The target is bacterial large ribosomal subunit protein uL23.

Target sequence: MKLSHPYHVIKVPILSEESTIQTESKNKYTFKVDTRANKKQIREAIEQLFKDVTVVSVNTMNYKGKRSGSRGIGRPGRRADWKKAIITLQQGDTIDLI

Starting antibody Fv, numbered sequentially along each chain: VH: QITLKESGPTLVKPTQTLTLTCTFSGFSLTTYQTAVSWIRQPPGKALEWLASISYEDKKYNNPSLKSRLTVTKDTSKNQVVLTMTNMDPVDTATYYCARIDIDISLRPLFDIWGQGTLVTVSS VL: DIQMTQSPSSLSTSVGDRVTITCRASQQIKLSLAWYQQKPGKAPKLLIYAASMLQSGVASRFSGSGSGTDFTFTISSLQPEDVATYFCQQGSKRPLTFGQGTKLEIK

Computed backbone of the complex, before any changes:
Amino acid sequence: MKLSHPYHVIKVPILSEESTIQTESKNKYTFKVDTRANKKQIREAIEQLFKDVTVVSVNTMNYKGKRSGSRGIGRPGRRADWKKAIITLQQGDTIDLI
Amino acid sequence: QITLKESGPTLVKPTQTLTLTCTFSGFSLTTYQTAVSWIRQPPGKALEWLASISYEDKKYNNPSLKSRLTVTKDTSKNQVVLTMTNMDPVDTATYYCARIDIDISLRPLFDIWGQGTLVTVSS
Amino acid sequence: DIQMTQSPSSLSTSVGDRVTITCRASQQIKLSLAWYQQKPGKAPKLLIYAASMLQSGVASRFSGSGSGTDFTFTISSLQPEDVATYFCQQGSKRPLTFGQGTKLEIK
């Protein structure tokens, strides 16, 4: 599948205590991404979404979806698998989402 | 259901300070994903972004109005307050508050708007 | 500041016609463009984000395209309820700025 639009590649930011520390100390930004996206597609999407940033590296991790907390109609559901990307930017570059 | 509503005076005199309150429900400014913004629209004219305040209490003001604008929040009341000093007849506009939700978009846009309140500045 | 210029400023056309509105940015904004609909007496409603992504709950007759500085908004088949003013907005750089609007009417 060709992932041509950046919003098909980069889904949402992941902001946790761990990811915030990585942003502040290592200039790393963490996102949920399409499970089919490769590192080149992720880099290109980030550089299309955010003006004047250069991506130095992309690291990805695949995660299994968790069991849903509530079930409808008497059977358990499972959330979809997902992929995390950690984006390292060139020194001096930042992403401000607001 | 997510809602925002603007409240405050509808008539102010030149040189007075305008204070508007945005009261919202269905979301909170205590989580990472949100900001609330103020936007105005003079009659028959383009929308103008005024200010934003994020869940982290980061504040952004339009540079053309920066010295006149103060934006604050009270997360326990789900309120954001805009204060604009030295009002002039050219500031007559409909004032909106609107939400930025980062989980919907990775760049700032306004996914949910209040109904707006017309503020008229005249003697 | 990034200036957003819309064309045309007003448009009168018939139900069922294809409507095209353009928006030009004075600087490169890549894909950071949104389109809003504002009906008389109402607040703006987000229709399209990231130049071409359709907001949830928005009819499929609305679409957007473009990148960089030149953007197009299209209504494939105009409906009576589409009478409104349409605005583009850039989200690339503060201050966030809007186009002056295009008033759409039915003849």

All the structures and binding effects described here are computed, not measured.

The first design makes two replacements in the starting Fv, our initial reference: heavy Tyr60→His and light Met53→Asn. The tyrosine rests on target Ile98, the methionine on target His5, Tyr7 and His8. With this pair, predicted affinity falls sharply. The variant cannot be placed reliably on the target, so lost hydrophobic packing is only a guess at the cause.

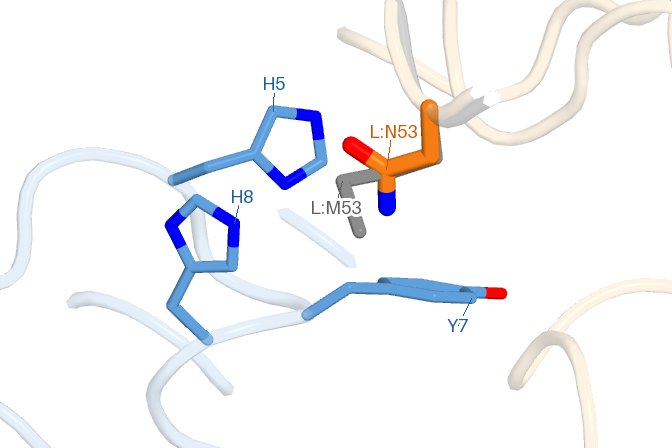
Light Met53→Asn, overlaid on the reference pose near target His5, Tyr7 and His8, with the old side chain gray, the new one orange and target residues blue. In every panel, a dashed line is a polar contact in that particular model; the description keeps to bonds found in a majority of the models.

Heavy Ser105→Gly and Arg107→Trp both alter CDR-H3. The serine hydrogen-bonds to target Tyr7, as does the arginine's backbone; the arginine also meets target Phe50 and the Asp96 backbone. In this variant, modelled recognition is essentially intact. Tryptophan lies against target Tyr7, Leu49 and Phe50, while glycine only grazes Tyr7. New packing may offset the lost hydrogen bonds, and the reference stands.

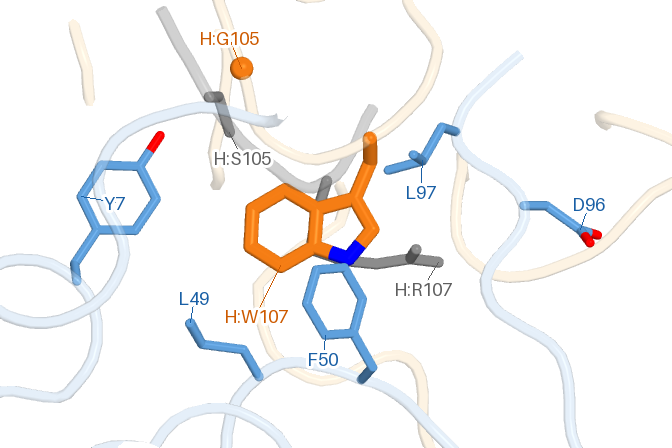
Heavy Ser105→Gly and Arg107→Trp, with target Tyr7, Leu49, Phe50 and Asp96.

Heavy Ser54→Val changes a CDR-H2 residue that scarcely reaches target Ile98. The design is predicted to be neither stronger nor weaker than the reference. Valine does settle against Ile98, but the contact seems to add little and is not kept.

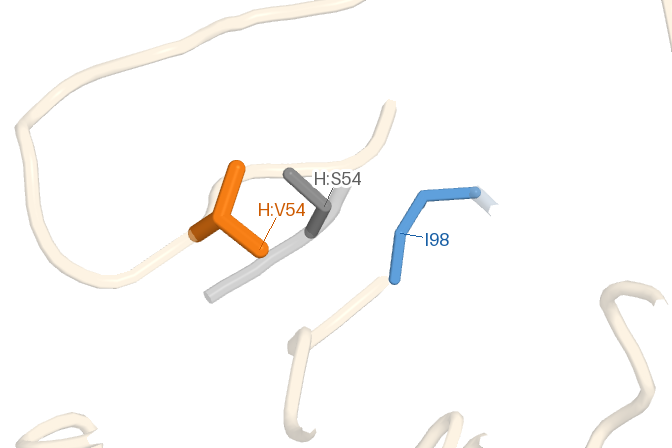
Heavy Ser54→Val beside target Ile98.

Light Lys93→Asp reverses the charge of a CDR-L3 residue with no lasting target contact. Put simply, it makes the modelled binder stick more tightly. Aspartate forms a salt bridge with target Lys51, which the old lysine would presumably repel. This design becomes the reference.

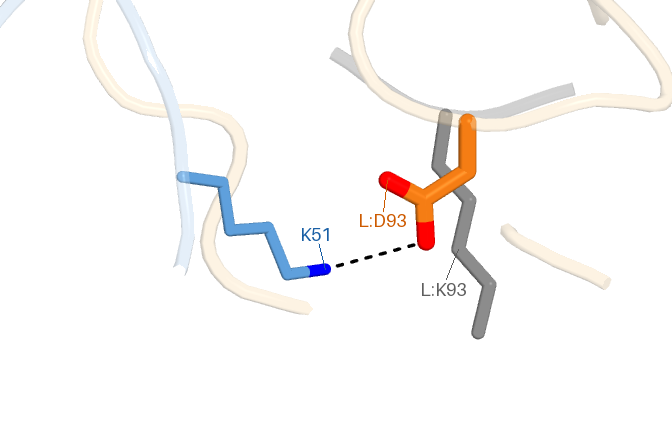
Light Lys93→Asp beside target Lys51.

Next, heavy Ile100→Arg is paired with heavy Ser105→Gly. The isoleucine just brushes target Ile98, and the serine hydrogen-bonds to target Tyr7. The computed result is tighter binding, and both replacements are carried forward. Arginine hydrogen-bonds to the backbone of target Leu97, while glycine gives up the Tyr7 bond. A long donor reaching the main chain is a plausible explanation, though this design cannot apportion credit.

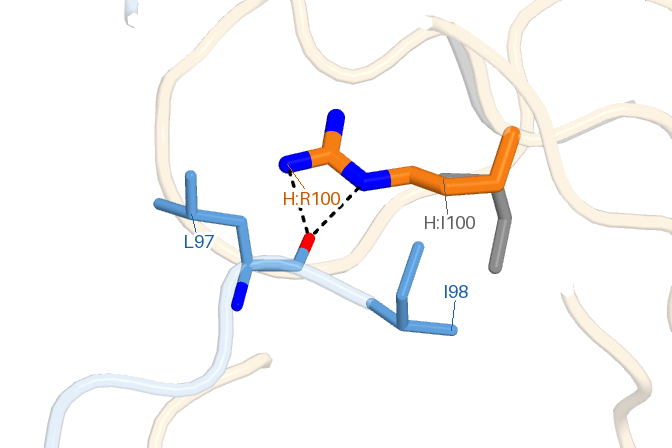
Heavy Ile100→Arg, with target Leu97 and Ile98.

Heavy Tyr55→Val and Arg100→Trp change a ring lying on target Leu15 and the arginine bonded to target Leu97. With these, predicted affinity falls. Valine has no stable contact, and tryptophan packs against target Leu97 and Ile98 without the hydrogen bond. Either loss could be responsible.

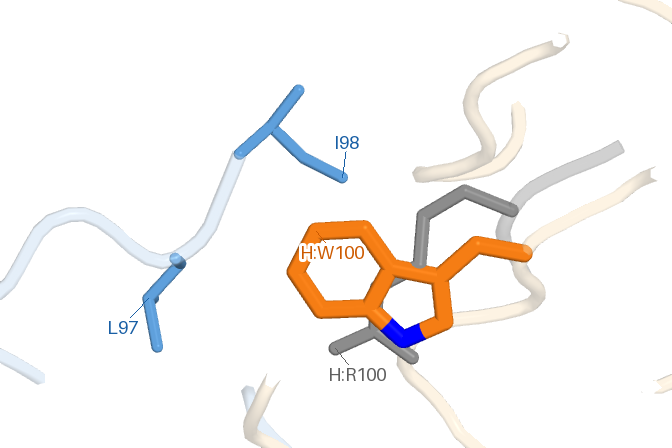
Heavy Arg100→Trp, with target Leu97 and Ile98.

Heavy Tyr32→Phe comes with heavy Ile102→Gly. In the reference, the tyrosine covers target Leu15 and Ser16, and the isoleucine meets target Pro13, Leu15 and Leu97. In this variant, modelled recognition is poorer. Phenylalanine still packs, now on target Pro13, Ile14 and Leu15, but glycine hardly reaches Pro13, probably leaving a hydrophobic gap.

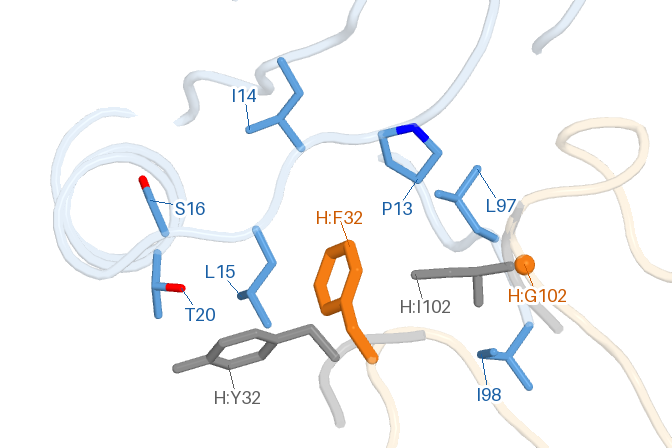
Heavy Tyr32→Phe and Ile102→Gly, with target Pro13, Ile14, Leu15, Ser16 and Leu97.

Heavy Tyr60→Gln and Asp103→Leu are built into the same reference. The tyrosine hydrogen-bonds to target Asp96 and leans on it and Ile98; the aspartate touches target Val12. The design is predicted to bind about as strongly and is not adopted. Glutamine keeps the hydrogen bond, leucine keeps the Val12 contact, and a new salt bridge from heavy Lys58 to target Asp96 may compensate for the missing ring.

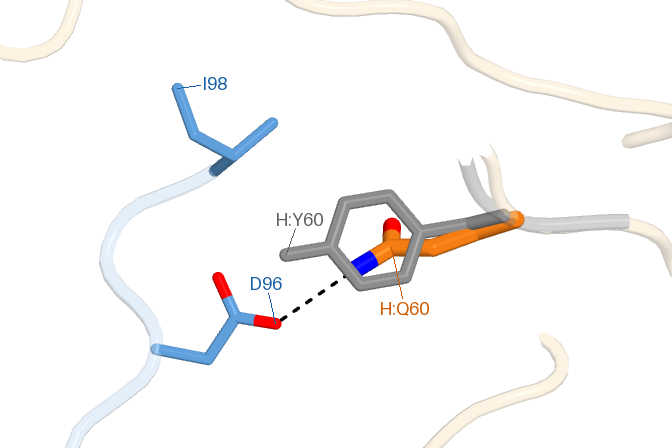
Heavy Tyr60→Gln, with target Asp96 and Ile98.

Heavy Gln33→Gly removes a CDR-H1 side chain with no consistent target contact, while light Tyr49→Leu changes a framework residue lying against target Tyr7. Together they make the binder hold on more tightly in the prediction, giving a new reference. Leucine stays on Tyr7, and glycine skims target Leu15 and Ile98. Heavy Tyr55 and Arg100 now pack against Ile98, and heavy Lys58 pairs with target Asp96. Removing the glutamine may let these neighbours close in, but the leucine could also contribute.

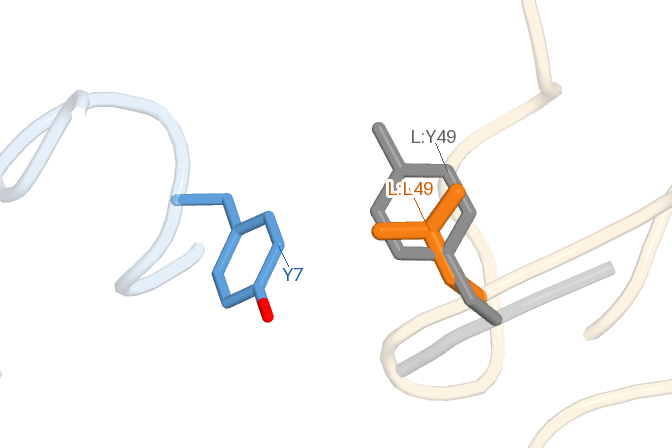
Light Tyr49→Leu beside target Tyr7.

Heavy Tyr32→Phe now appears alone, at the ring covering target Leu15 and Ser16. Computed binding is essentially unaltered, and tyrosine stays. Phenylalanine keeps those contacts and adds target Glu17, so the hydroxyl looks dispensable. That points to heavy Ile102→Gly as the likely cost in the earlier pair.

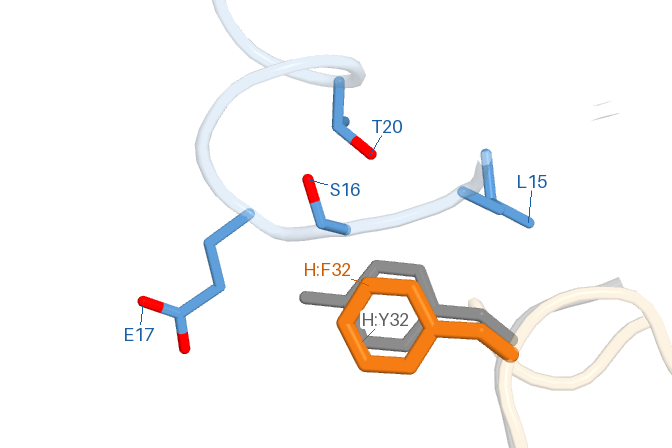
Heavy Tyr32→Phe, with target Leu15, Ser16 and Glu17.

Heavy Arg100→Thr shortens the side chain that bonds to the target Leu97 backbone and rests on target Ile98. With threonine, predicted affinity drops. It makes no sustained contact, and heavy Tyr55, Lys58 and Tyr60 lose contacts with the target's C-terminal residues too. Threonine can donate a hydrogen bond but apparently lacks the reach.

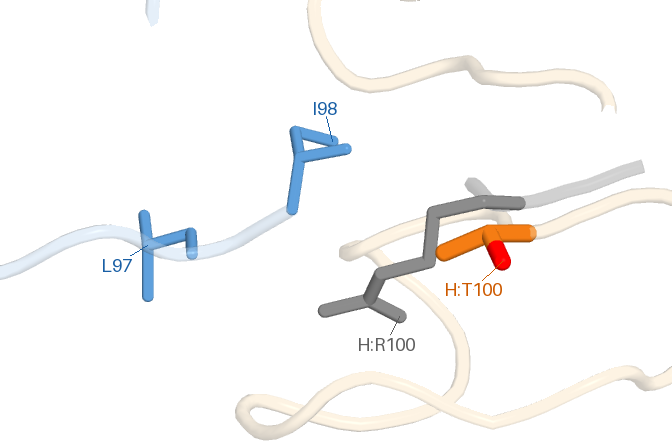
Heavy Arg100→Thr, with target Leu97 and Ile98.

Light Ser32→Glu and Asp93→Leu alter a serine that grazes target Leu49 and the aspartate paired with target Lys51. Modelled recognition is far poorer in this variant. Leucine loses the salt bridge, light Lys30 comes off target Lys51, and glutamate only brushes target Tyr7 and Leu49. The lost charge pair probably matters, and an acid beside nonpolar side chains may add to the cost.

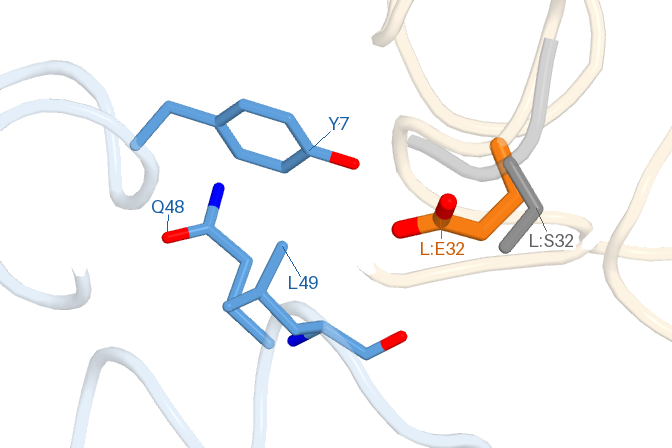
Light Ser32→Glu, with target Tyr7, Gln48 and Leu49.

Heavy Glu56→Arg reverses a CDR-H2 charge that sits near another acid, target Glu24. The design is expected to be neither a stronger nor a weaker binder, so the reference holds. Arginine does form a salt bridge with Glu24, and the contacts do not explain why this brings no gain.

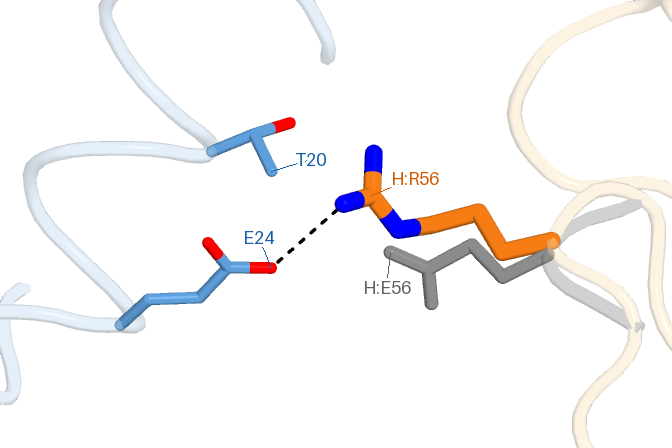
Heavy Glu56→Arg, with target Thr20 and Glu24.

Light Leu31→Ser is combined with light Arg94→Ile. The leucine sits on target Pro6; the arginine makes a salt bridge with target Asp96 and a hydrogen bond to the target Ile98 backbone. Put simply, the pair makes the modelled binder stick much less tightly. Serine leaves Pro6 and scarcely meets target Gln48, isoleucine finds no partner, and heavy Ala35, Tyr55 and Arg100 lose their packing on target Ile98. Separate parts of the interface seem to loosen at once.

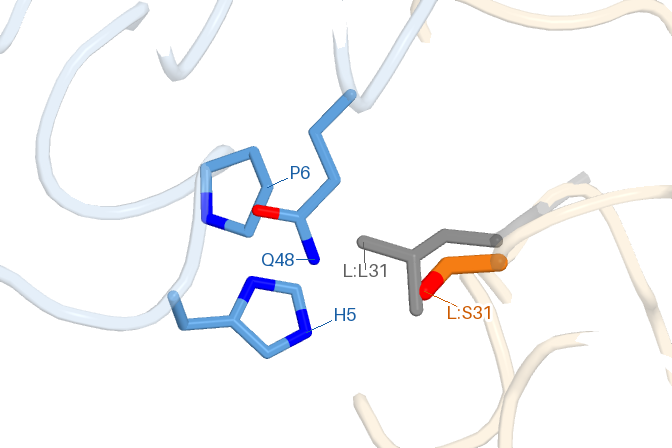
Light Leu31→Ser, with target His5, Pro6 and Gln48.

Heavy Ile102→Trp and Arg107→Leu return us to CDR-H3. The isoleucine contacts target Pro13, Leu15, Leu97 and Ile98; the arginine lies on target Phe50 and bonds to the Asp96 backbone. Computed binding is far weaker. Tryptophan keeps the isoleucine's partners, and leucine meets target Leu49 and Phe50 without the hydrogen bond. Heavy Ala35, Lys58 and Tyr60 lose contacts with the target's C-terminal residues. Since an earlier design tolerates losing this arginine, crowding by tryptophan is a reasonable suspicion, though neither replacement is tested alone.

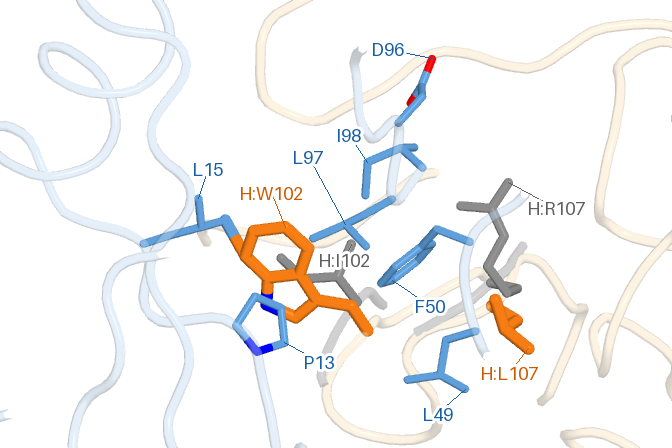
Heavy Ile102→Trp and Arg107→Leu, with target Pro13, Leu15, Leu49, Phe50 and Asp96 to Ile98.

Light Arg94→Val changes only the arginine that engages target Asp96 and the Ile98 backbone. With valine, predicted affinity falls. It has no persistent target contact, and heavy Tyr55 slips off target Ile98. As with isoleucine here, a short nonpolar side chain apparently cannot stand in for arginine's charge and reach.

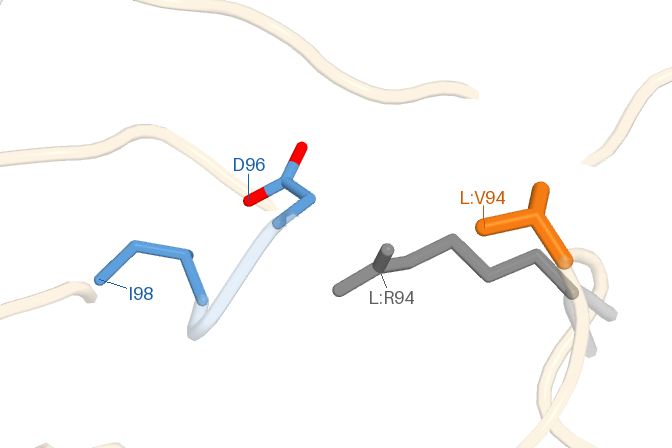
Light Arg94→Val, with target Asp96 and Ile98.

Heavy Gly33→Phe puts a ring where glycine lightly touches target Leu15 and Ile98. In this variant, modelled recognition is poorer. Phenylalanine packs against Leu15, but heavy Tyr32 loses target Ser16 and heavy Ile102 loses target Ile98. The ring probably gains its contact by displacing its neighbours.

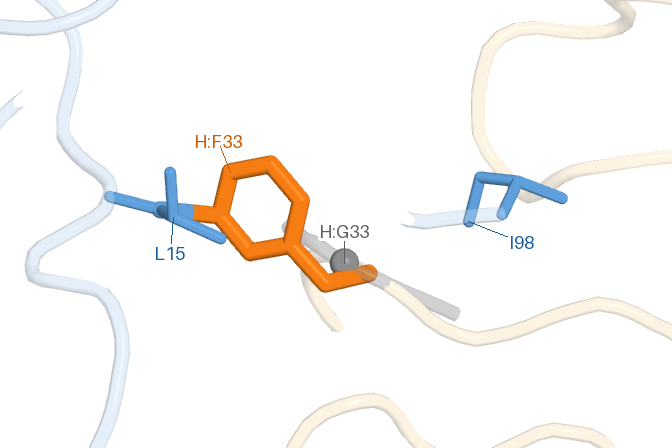
Heavy Gly33→Phe, with target Leu15 and Ile98.

The best design is therefore the standing reference, carrying heavy Gln33→Gly, Ile100→Arg and Ser105→Gly with light Tyr49→Leu and Lys93→Asp. It is predicted to bind far better than the start, with a confidently modelled interface.

Final sequence: VH: QITLKESGPTLVKPTQTLTLTCTFSGFSLTTYGTAVSWIRQPPGKALEWLASISYEDKKYNNPSLKSRLTVTKDTSKNQVVLTMTNMDPVDTATYYCARRDIDIGLRPLFDIWGQGTLVTVSS VL: DIQMTQSPSSLSTSVGDRVTITCRASQQIKLSLAWYQQKPGKAPKLLILAASMLQSGVASRFSGSGSGTDFTFTISSLQPEDVATYFCQQGSDRPLTFGQGTKLEIK

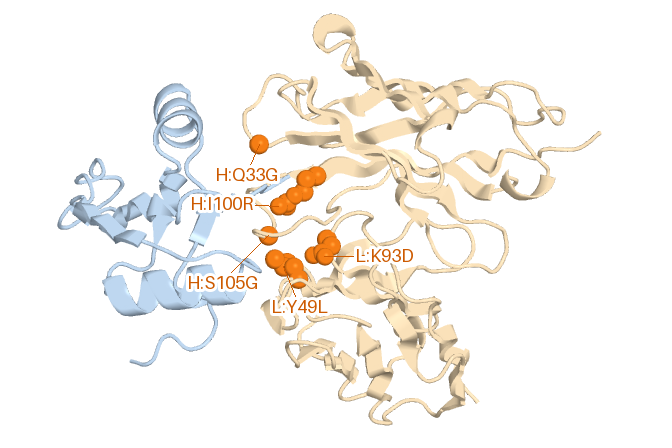
The final complex, with the target pale blue, the binder pale orange and side chains that differ from the start as orange spheres.

The predictions favor a binder that grips the target's C-terminal Asp96, Leu97 and Ile98 with long, positively charged donors, namely arginines at heavy 100 and light 94, and that offers target Lys51 an acid at light 93. Around target Pro13 and Leu15, they suggest a medium-sized hydrophobic residue at heavy 102, an aromatic ring at heavy 32 and minimal bulk at heavy 33. Target His5, Pro6 and Tyr7 are covered by nonpolar side chains at light 31, 49 and 53 and heavy 106, although none of these is tested alone.

They disfavor shortening the arginines at heavy 100 and light 94 or putting a ring at heavy 33. On the less direct evidence of paired replacements, they also warn against extremes of size at heavy 102 and small polar residues at light 31 or 53. An extra contact alone, as at heavy 54 or 56, need not improve predicted binding.